Student: The target is a peptidase from Bacillaceae, possibly one domain of it. Its sequence is: MVTLNELKSKQYDMIYSLGYNCFPGIYMKKYFLRKQAGVIDWCISISLSHVNQLLKNRCKDLFVYEHLTYISSFGDGSTLRLRDKVYQIDSAHDFPSSINTENNWLSYNEVKEKYERRTERFLTSMETSSCILFIRMGGTYEEAKELEHILKGMVKNDFYILLLTNSEKELLSAANWDLPYTCVLHAPIFSMDVLRDDKVWEELLSGLVIK
The binder is a 72-residue miniprotein, and its starting sequence is: MDEKIERFFEFQLIATDRDDFGLFAKGFAALLKSEGATDEQIERAIEIAREAFEAQTVDFSEYLERVERELR

Structure prediction before any mutation:
Amino acid sequence: MVTLNELKSKQYDMIYSLGYNCFPGIYMKKYFLRKQAGVIDWCISISLSHVNQLLKNRCKDLFVYEHLTYISSFGDGSTLRLRDKVYQIDSAHDFPSSINTENNWLSYNEVKEKYERRTERFLTSMETSSCILFIRMGGTYEEAKELEHILKGMVKNDFYILLLTNSEKELLSAANWDLPYTCVLHAPIFSMDVLRDDKVWEELLSGLVIK
Amino acid sequence: MDEKIERFFEFQLIATDRDDFGLFAKGFAALLKSEGATDEQIERAIEIAREAFEAQTVDFSEYLERVERELR
């Protein structure tokens, strides 16, 4: 088991969000922990098993045109929400509704190029970083175990995972999952009141060290 | 200010990385134009957004007040 205090005793080259939504990315930026965007910081990625599939494939073909389908508007109509049907990961911050429509995604080529650049940069970081922290909201024990296995094959050097597993009643208490690289805490990860509470993120992120 | 402009600014700028500002600017310009802004107002609003982006802030309130003034 890895404790939160043990995570905070490390020094990280990079810290990346693995979802499930944009809040980890926002708060990592607020705490000056985010040197660069990862691949899915600004996506909606409910299922860790699908994120595992994405990582196992080295993010190949994420958001290619044939995978994409329109789901809804997002951000009070400011953007489109599009789903990659293969990975079940949604783009939520990439297609302004001022340019794009449900039936015509004028930004597609530029967005795909953006994700290709972010993918290349992310994969380079997996090879070159001495120590990486991944932050994820959502996942089961088996999904987290699979994530560790995938990252051991992808990350050249050290990595750790901070995983918040869903609990309606517990907040930031240890889950005691016996995982060698993963600190698991309970949190109500689908509660917007919790996700918007600066005190929660201060407890999680304060004292994390980025080089 | 129109809440649509404010939400676009906040949601899209926070998600903009170093090489992506052009994408933000195109979307923002299109939105402002659809809301009746002149080309000069749009240019000034985009420069304010660039300042906010370069400051690496997550608190956009001062910048949004400046955008609101330029759009009047």
């Amino acid at each position: 088991m890895v404790t939160l205090n043990e995570l905070k005793s490390k020094q990280y080259d990079m810290i990346y969000s693995l979802g499930y939504n944009c809040f980890p990315g926002i708060y990592m930026k607020k705490y000056f922990l985010r040197k660069q965007a990862g691949v899915i910081d600004w996506c909606i990625s409910i299922s860790l098993s699908h994120v595992n599939q994405l990582l196992k494939n080295r993010c190949k073909d994420l958001f290619v045109y044939e995978h994409l389908t329109y789901i809804s508007s997002f951000g009070d109509g400011s953007t489109l929400r599009l789903r990659d049907k293969v990975y079940q990961i949604d783009s939520a911050h990439d297609f302004p509704s001022s340019i794009n429509t449900e039936n015509n995604w004028l930004s597609y080529n530029e967005v795909k190029e953006k994700y290709e650049r972010r993918t290349e940069r992310f994969l380079t970081s997996m090879e070159t970083s001495s120590c990486i922290l991944f932050i994820r909201m959502g996942g089961t024990y088996e999904e987290a175990k699979e994530l560790e296995h995938i990252l051991k094959g992808m990350v050249k050097n050290d990595f750790y995972i901070l995983l918040l597993t869903n609990s309606e009643k517990e907040l930031l208490s240890a889950a005691n999952w016996d995982l060698p690289y993963t600190c698991v805490l309970h949190a109500p990860i689908f509660s917007m009141d919790v996700l918007r509470d600066d005190k929660v993120w201060e407890e999680l992120l304060s004292g994390l060290v980025i080089k | 200010m129109d809440e649509k402009i404010e939400r676009f600014f906040e949601f899209q700028l926070i998600a903009t990385d170093r090489d992506d500002f052009g994408l933000f600017a195109k979307g923002f310009a299109a939105l402002l134009k659809s809301e009746g802004a002149t080309d000069e107002q749009i240019e000034r609003a985009i420069e304010i957004a660039r300042e906010a982006f370069e400051a690496q802030t997550v608190d956009f309130s001062e910048y949004l007040e400046r955008v609101e003034r330029e759009l009047r």
Where do the two meet?

Tutor: The target's side of the site is rich in positive charge: Lys29, Lys30, Lys114, Arg117, Arg118 and Arg121 all lie on helices, with Glu110 among them as a negative exception. Beside them are strand residues Ser78 and Thr79, and loops carrying Trp42, His93, Pro96 and Ser98. In the starting model, the binder's helix 1 lays Phe8 on Pro96, Phe11 on Gly75 and His93, and Ala15 on Trp42 and His93. In the loop that follows, Asp17 and Asp20 pair with target arginines. On helix 2, Leu23 and Lys26 meet Glu110. All of this, structures and rankings alike, comes from computed scoring of the interface; no experiment has tested it.

Student: Round one makes two replacements on helix 1, L13F and A15K. Is predicted binding to the target going down after them?

Tutor: Yes, it goes down, and by a lot, so the starting design stays the best design so far. Residue 13 only grazes the target's Lys29 either way. Ala15 rests on Trp42 and His93; Lys15 touches both, reaches Cys22 and adds a backbone hydrogen bond to Trp42. Meanwhile, the binder's Asp17 loses its salt bridge with Arg121. Perhaps a long, charged chain suits this spot poorly, but the pair can't be separated.

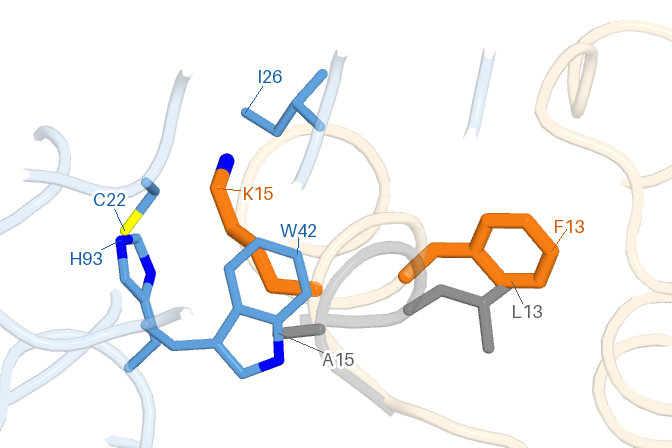
Close-up of L13F and A15K, with the old side chains gray, the new ones orange, and the target's Cys22, Ile26, Trp42 and His93 blue. Dashes in these pictures mark polar contacts in a single prediction; some don't hold up in repeat predictions, and the text doesn't count them.

Student: Claim: the variant with D19R in the loop and L23F on helix 2 is predicted to bind about as well as the best design so far. True or false?

Tutor: False; it is predicted to bind far worse, and it is dropped. Before the change, Asp19 sits lightly against the target's Arg117 and Leu23 packs against Glu110. Afterwards the model gives no reliable placement, so new contacts can't be read. One likely problem is that Arg19 brings positive charge towards an already positive patch.

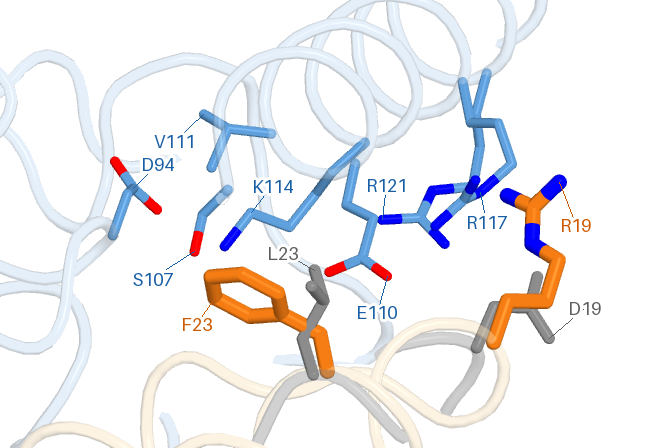
Close-up of D19R and L23F beside the target's Asp94, Ser107, Glu110, Val111, Lys114, Arg117 and Arg121.

Student: In what direction, if any, would R18D, a single replacement in the same loop, move predicted binding?

Tutor: Upward, plainly, so R18D is carried forward. Arg18 has no steady partner on the target, whereas Asp18 forms a salt bridge with Arg121. Asp17 gives up its own bridge to Arg121 and hydrogen-bonds to Trp42 instead. The probable reason is charge: a negative side chain suits this arginine-rich surface better than a positive one.

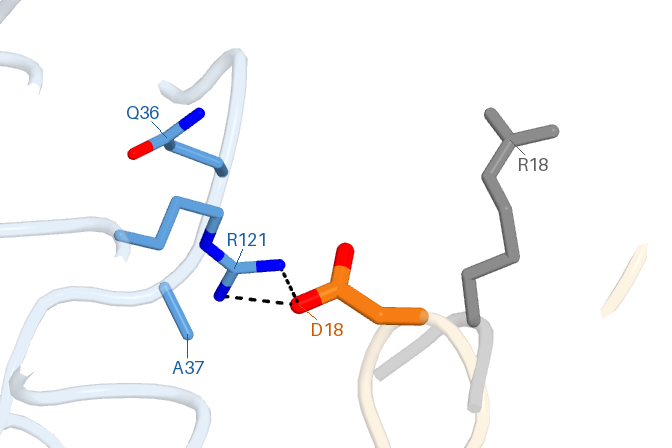
Close-up of R18D beside the target's Gln36, Ala37 and Arg121.

Student: F8W and Q12T both fall on helix 1. Is predicted binding going down with them?

Tutor: Yes, it goes down sharply, and the R18D design remains the best. There, Phe8 packs on Ser78 and Pro96, and Gln12 on Thr79 and His93. Trp8 and Thr12 hold no steady contact, the binder shifts, and Phe11 loses its backbone hydrogen bond to His93. Trp is aromatic too, so its larger size may be the trouble, though Q12T could share the blame.

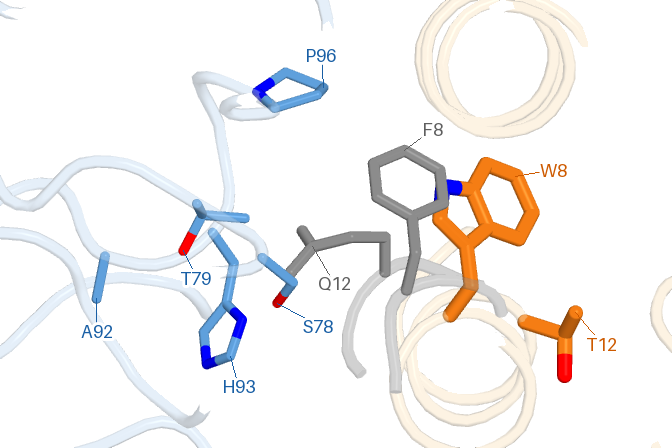
Close-up of F8W and Q12T beside the target's Ser78, Thr79, Ala92, His93 and Pro96.

Student: Claim: with A15W on helix 1 and L23N on helix 2, the variant and the best design so far are predicted to bind about equally. True or false?

Tutor: False; the variant is predicted to bind far worse and is set aside. Trp15 keeps Ala15's contacts with Trp42 and His93 and adds Cys22 and Ile26. Leu23 trades its packing on Glu110 and Lys114 for an Asn side-chain hydrogen bond to the backbone of Asp94. Phe11's backbone bond to His93 disappears. Crowding by the large Trp is a plausible cause, but L23N may contribute.

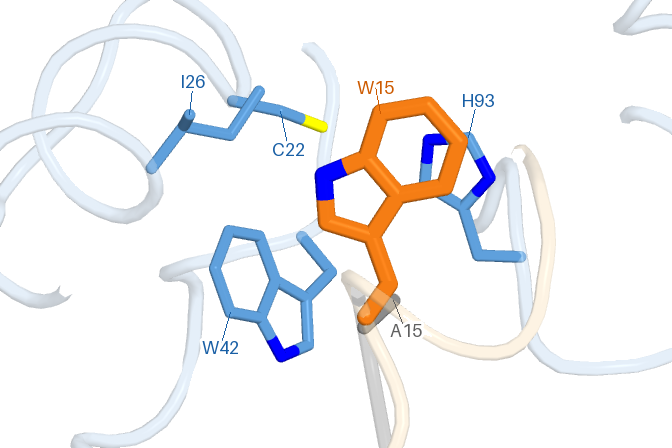
Close-up of A15W beside the target's Cys22, Ile26, Trp42 and His93.

Student: In what direction would F8N on helix 1, together with D17F in the loop, move predicted binding?

Tutor: Downward, by a large margin, so neither is kept. Phe8 had its packing on Ser78 and Pro96. Asp17 had salt bridges with Arg34 and Arg118 and a hydrogen bond to Trp42. The variant's pose is too uncertain to show what replaces them. Phe17 has no charge to offer those arginines, which probably hurts.

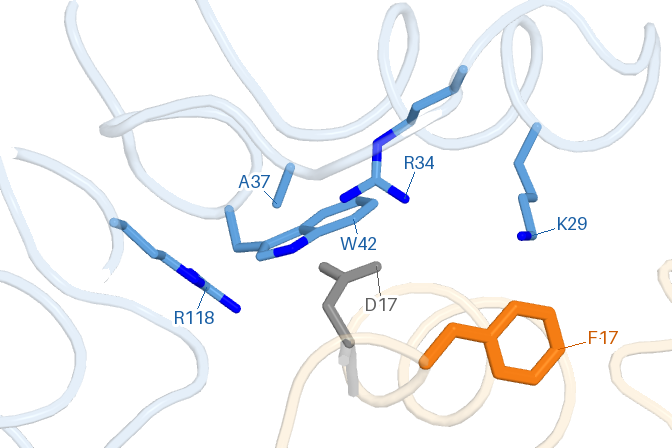
Close-up of D17F beside the target's Lys29, Arg34, Ala37, Trp42 and Arg118.

Student: F8G is paired with G27N on helix 2. Does predicted binding go down?

Tutor: Yes, far down, and the best design so far is unchanged. Gly8 has no side chain to replace Phe8's packing on Ser78 and Pro96. At position 27, the backbone hydrogen bond to Ser98 gives way to Asn packing on Pro96 and Ile99. Losing the aromatic ring likely costs something, though G27N can't be cleared.

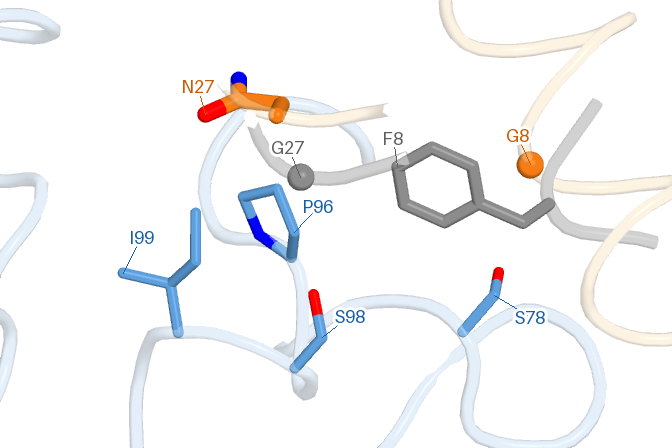
Close-up of F8G and G27N beside the target's Ser78, Pro96, Ser98 and Ile99.

Student: Claim: D20W in the loop and L31E on helix 2 leave predicted binding about equal. True or false?

Tutor: False; the prediction is far worse, and both are dropped. Asp20 packs on Lys114 and forms salt bridges with Arg117 and Arg118, while Leu31 only brushes Ser98. No trustworthy pose emerges for the variant. Trp20 can't supply the negative charge those arginines were paired with, a likely part of the loss.

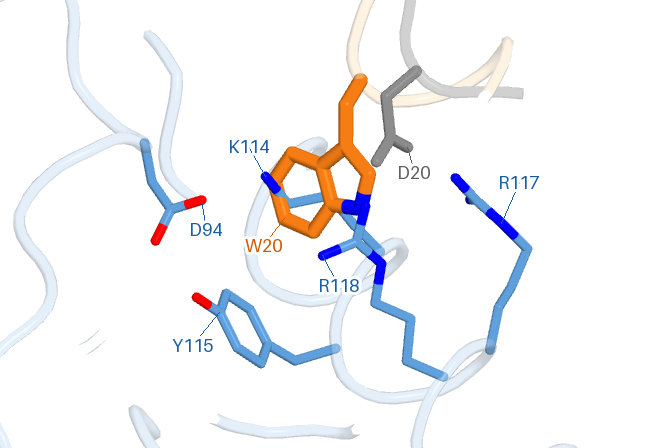
Close-up of D20W, laid onto the earlier design's pose, beside the target's Asp94, Lys114, Tyr115, Arg117 and Arg118.

Student: In what direction would the helix 1 neighbours I14D and A15L move predicted binding?

Tutor: Downward, plainly, so the best design so far stands. Ile14 packs on Ile26 and makes a backbone hydrogen bond to Lys29; Asp14 keeps only the backbone bond. Leu15 retains Ala15's contacts and adds Ile26. Elsewhere, Phe11 loses its hold on Gly75 and His93. A charged side chain is probably a poor match for greasy Ile26, but A15L changes at the same time.

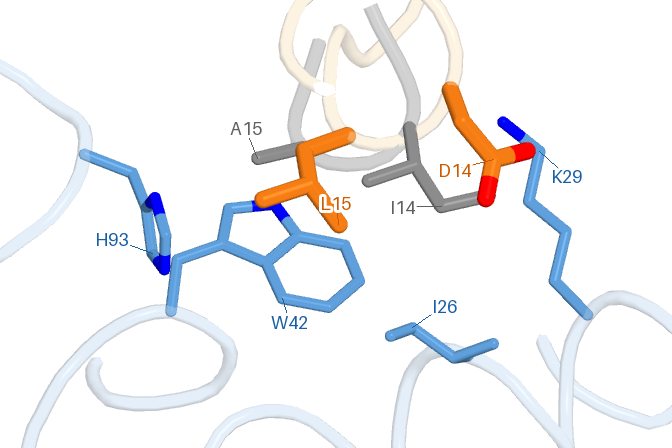
Close-up of I14D and A15L beside the target's Ile26, Lys29, Trp42 and His93.

Student: Now I14S on helix 1 with D20T in the loop. Is predicted binding going down?

Tutor: Yes, a long way down, and neither is carried forward. Ser14 merely skims Ile26, Lys29 and Trp42, without the earlier packing or backbone bond. Thr20 still packs on Lys114 but loses Asp20's salt bridges with Arg117 and Arg118. The missing negative charge may matter, yet this pair alone can't say which replacement costs more.

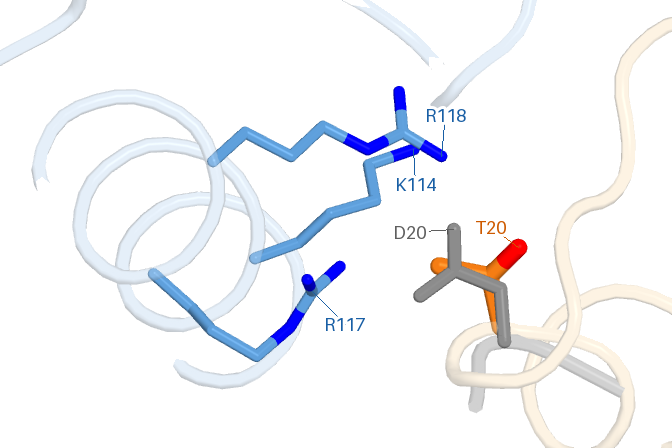
Close-up of D20T beside the target's Lys114, Arg117 and Arg118.

Student: Claim: L13F on helix 1 plus V58R, in a loop further along, gives about equal predicted binding. True or false?

Tutor: False; it is predicted to be far worse, so the best design so far stays. Residue 13 goes from a faint touch on Lys29 to nothing steady. Val58 packs on Lys30, but Arg58 just grazes Lys30 and Ile26. Two positive side chains facing each other would repel, which probably contributes.

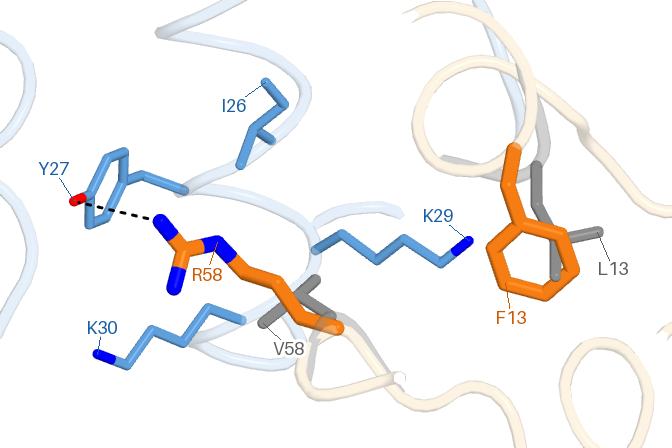
Close-up of L13F and V58R beside the target's Ile26, Tyr27, Lys29 and Lys30.

Student: In what direction would V58T, in that loop, and V67I, on helix 4, move predicted binding?

Tutor: Upward, plainly, and both are carried forward. Thr58 packs on Lys30 just as Val58 did, and residue 67 has no steady target contact before or after. The binder's Thr16 gains a backbone hydrogen bond to Lys29. That is a modest change, and the contacts don't show which replacement helps.

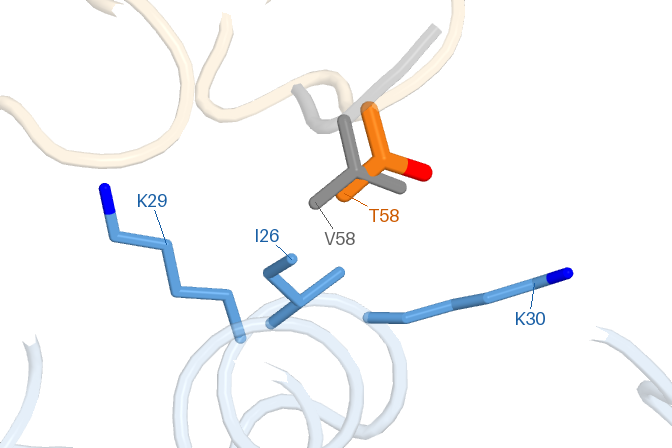
Close-up of V58T beside the target's Ile26, Lys29 and Lys30.

Student: T16I in the loop comes with K26E on helix 2. Does predicted binding go down?

Tutor: Yes, it falls heavily, so both are rejected. Thr16's backbone bond to Lys29 is reduced to a light touch from Ile16. Lys26 had a salt bridge with Glu110; Glu26 puts a second negative charge close to it. That repulsion is a likely cause, though T16I may add to the loss.

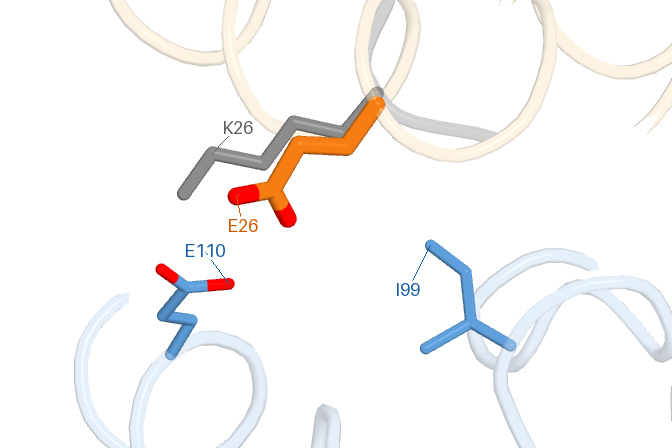
Close-up of K26E beside the target's Ile99 and Glu110.

Student: Claim: F8Q on helix 1 and L23R on helix 2 leave predicted binding about equal. True or false?

Tutor: False; the variant is predicted to bind far worse and goes no further. Phe8 packs on Ser78 and Pro96, while Leu23 lightly meets Glu110 and Lys114. The variant's pose can't be trusted, so its contacts stay unknown. Polar Gln is probably a weak substitute for an aromatic ring here, but L23R is not ruled out.

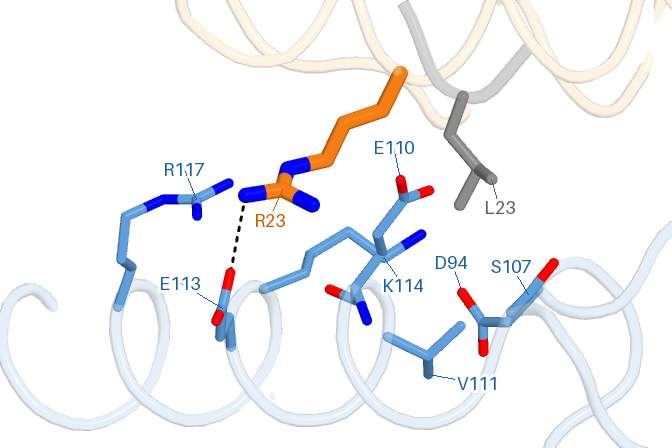
Close-up of L23R beside the target's Asp94, Ser107, Glu110, Val111, Glu113, Lys114 and Arg117.

Student: In what direction would D2N, near the binder's start, and F53L, on helix 3, move predicted binding?

Tutor: Upward, plainly, and the two join the best design so far. Neither position has a steady target contact before or after, and the one listed change is a loss: Asp17 no longer packs on Ala37. The contacts therefore don't explain the gain.

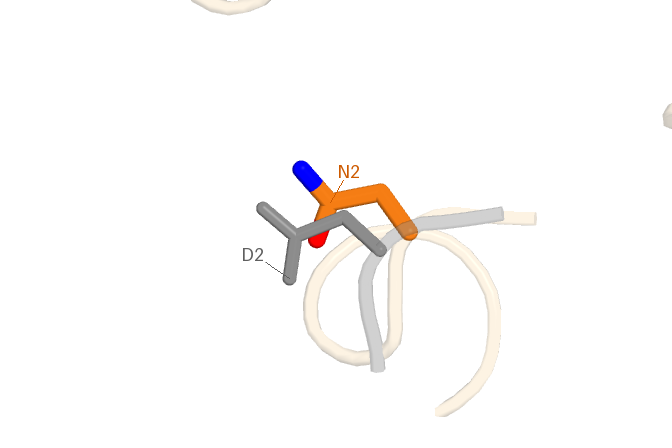
Close-up of D2N, with no target residue near enough to be drawn.

Student: Q12F and A15P are both on helix 1. Is predicted binding going down?

Tutor: Yes, far down, and the best design so far is kept. Phe12 touches more than Gln12 did, spreading over Ser78, Thr79, His93, Asp94, Phe95 and Pro96, but Gln12's hydrogen bond to His93 is gone. Pro15 still packs on Trp42 and His93, though its backbone bond moves from Trp42 to Arg118. Proline often disturbs helices, a possible cause that can't be separated from Q12F.

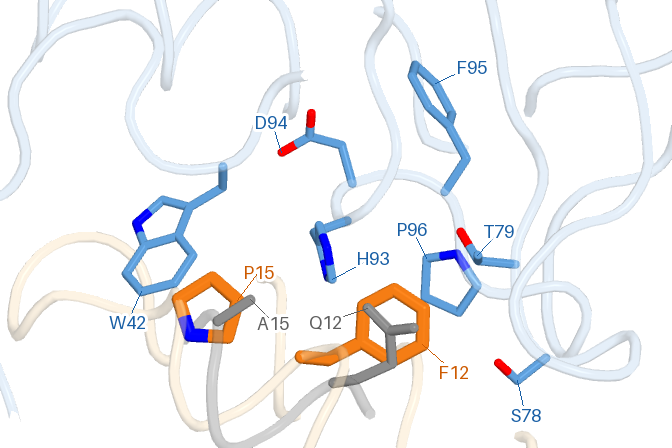
Close-up of Q12F and A15P beside the target's Trp42, Ser78, Thr79, His93, Asp94, Phe95 and Pro96.

Student: Claim: I14S by itself gives about the same predicted binding as the best design so far. True or false?

Tutor: False; it is predicted to bind worse, plainly, and is not adopted. With no partner edit, the loss belongs to this replacement. Ser14 still packs on Ile26 and keeps the backbone bond to Lys29, so the listed contacts hardly differ. The likeliest reason is that small, polar Ser offers less greasy surface than Ile.

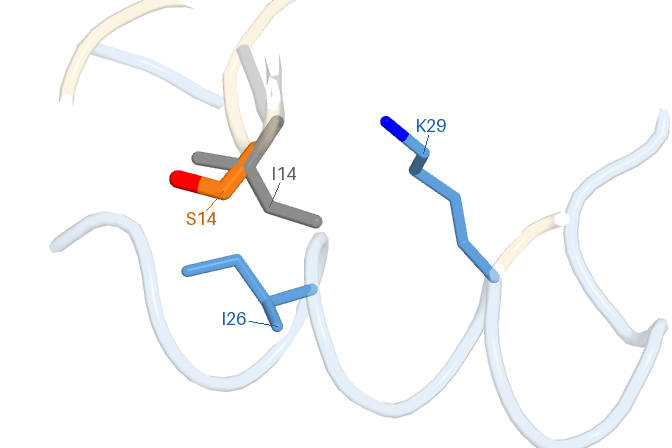
Close-up of I14S beside the target's Ile26 and Lys29.

Student: In what direction would F11D on helix 1 and L31Y on helix 2 move predicted binding?

Tutor: Downward, by a large margin, so both are discarded. Asp11 keeps the backbone bond to His93 but loses Phe11's packing on Gly75. Phe8 also comes away from Ser78 and Pro96. Residue 31 just brushes Ser98 either way. Swapping an aromatic ring for a charge probably hurts, though L31Y came along with it.

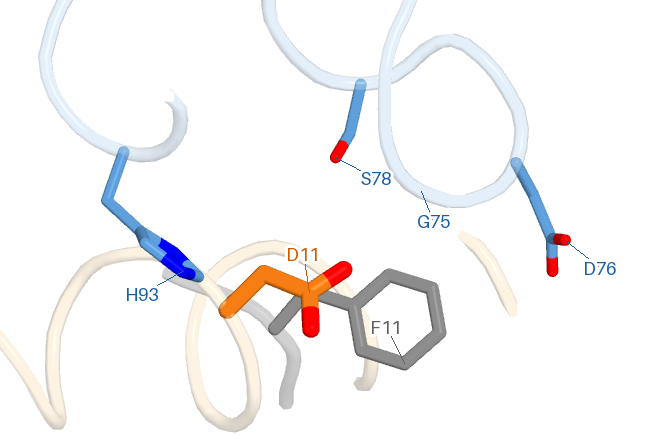
Close-up of F11D beside the target's Gly75, Asp76, Ser78 and His93.

Student: Which design is the overall best, then?

Tutor: The one carrying R18D, V58T, V67I, D2N and F53L, predicted to bind far better than the start. Its sequence is: MNEKIERFFEFQLIATDDDDFGLFAKGFAALLKSEGATDEQIERAIEIAREALEAQTTDFSEYLERIERELR

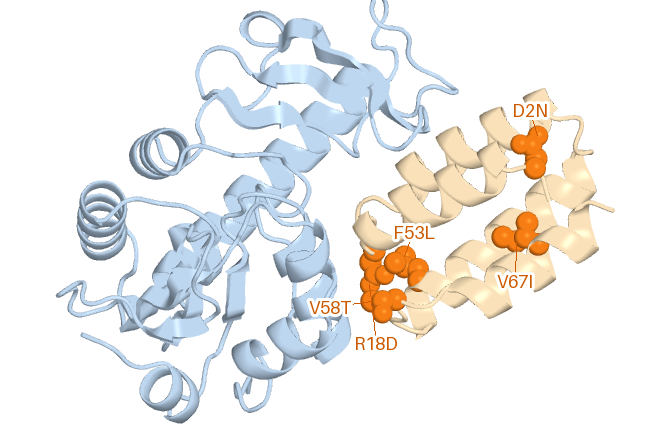
The whole final complex, with the target pale blue, the binder pale orange, and the side chains that differ from the start as orange spheres.

Student: What does this target want from a binder?

Tutor: The predictions favor a greasy, closely fitted helix 1. Keep Phe at 8 and 11 against Gly75, Ser78 and Pro96, and Ile at 14 near Ile26; only the Ile14 lesson rests on a single replacement. Keep Ala at 15: Lys, Trp, Leu and Pro all fared worse, each alongside another edit, even when they touched more. Gln12, which packs on Thr79 and His93, is also best left alone.

In the loop, favor negative charge facing the arginines. Asp17, Asp19 and Asp20 pair with them in the final model. R18D helped by itself, although its bridge to Arg121 is not among the final model's listed contacts, so its exact role is uncertain. On helix 2, keep Leu23 and give Glu110 a positive partner, Lys26. Near Lys30, Thr58 looks suitable and Arg58 doesn't.

Avoid positive charge facing the arginines and lysines, negative charge facing Glu110, and polar or charged side chains in place of helix 1's greasy ones. Most of these lessons come from paired edits, so they are leanings. And since gains also came with edits far from the target, contacts alone don't tell the whole story.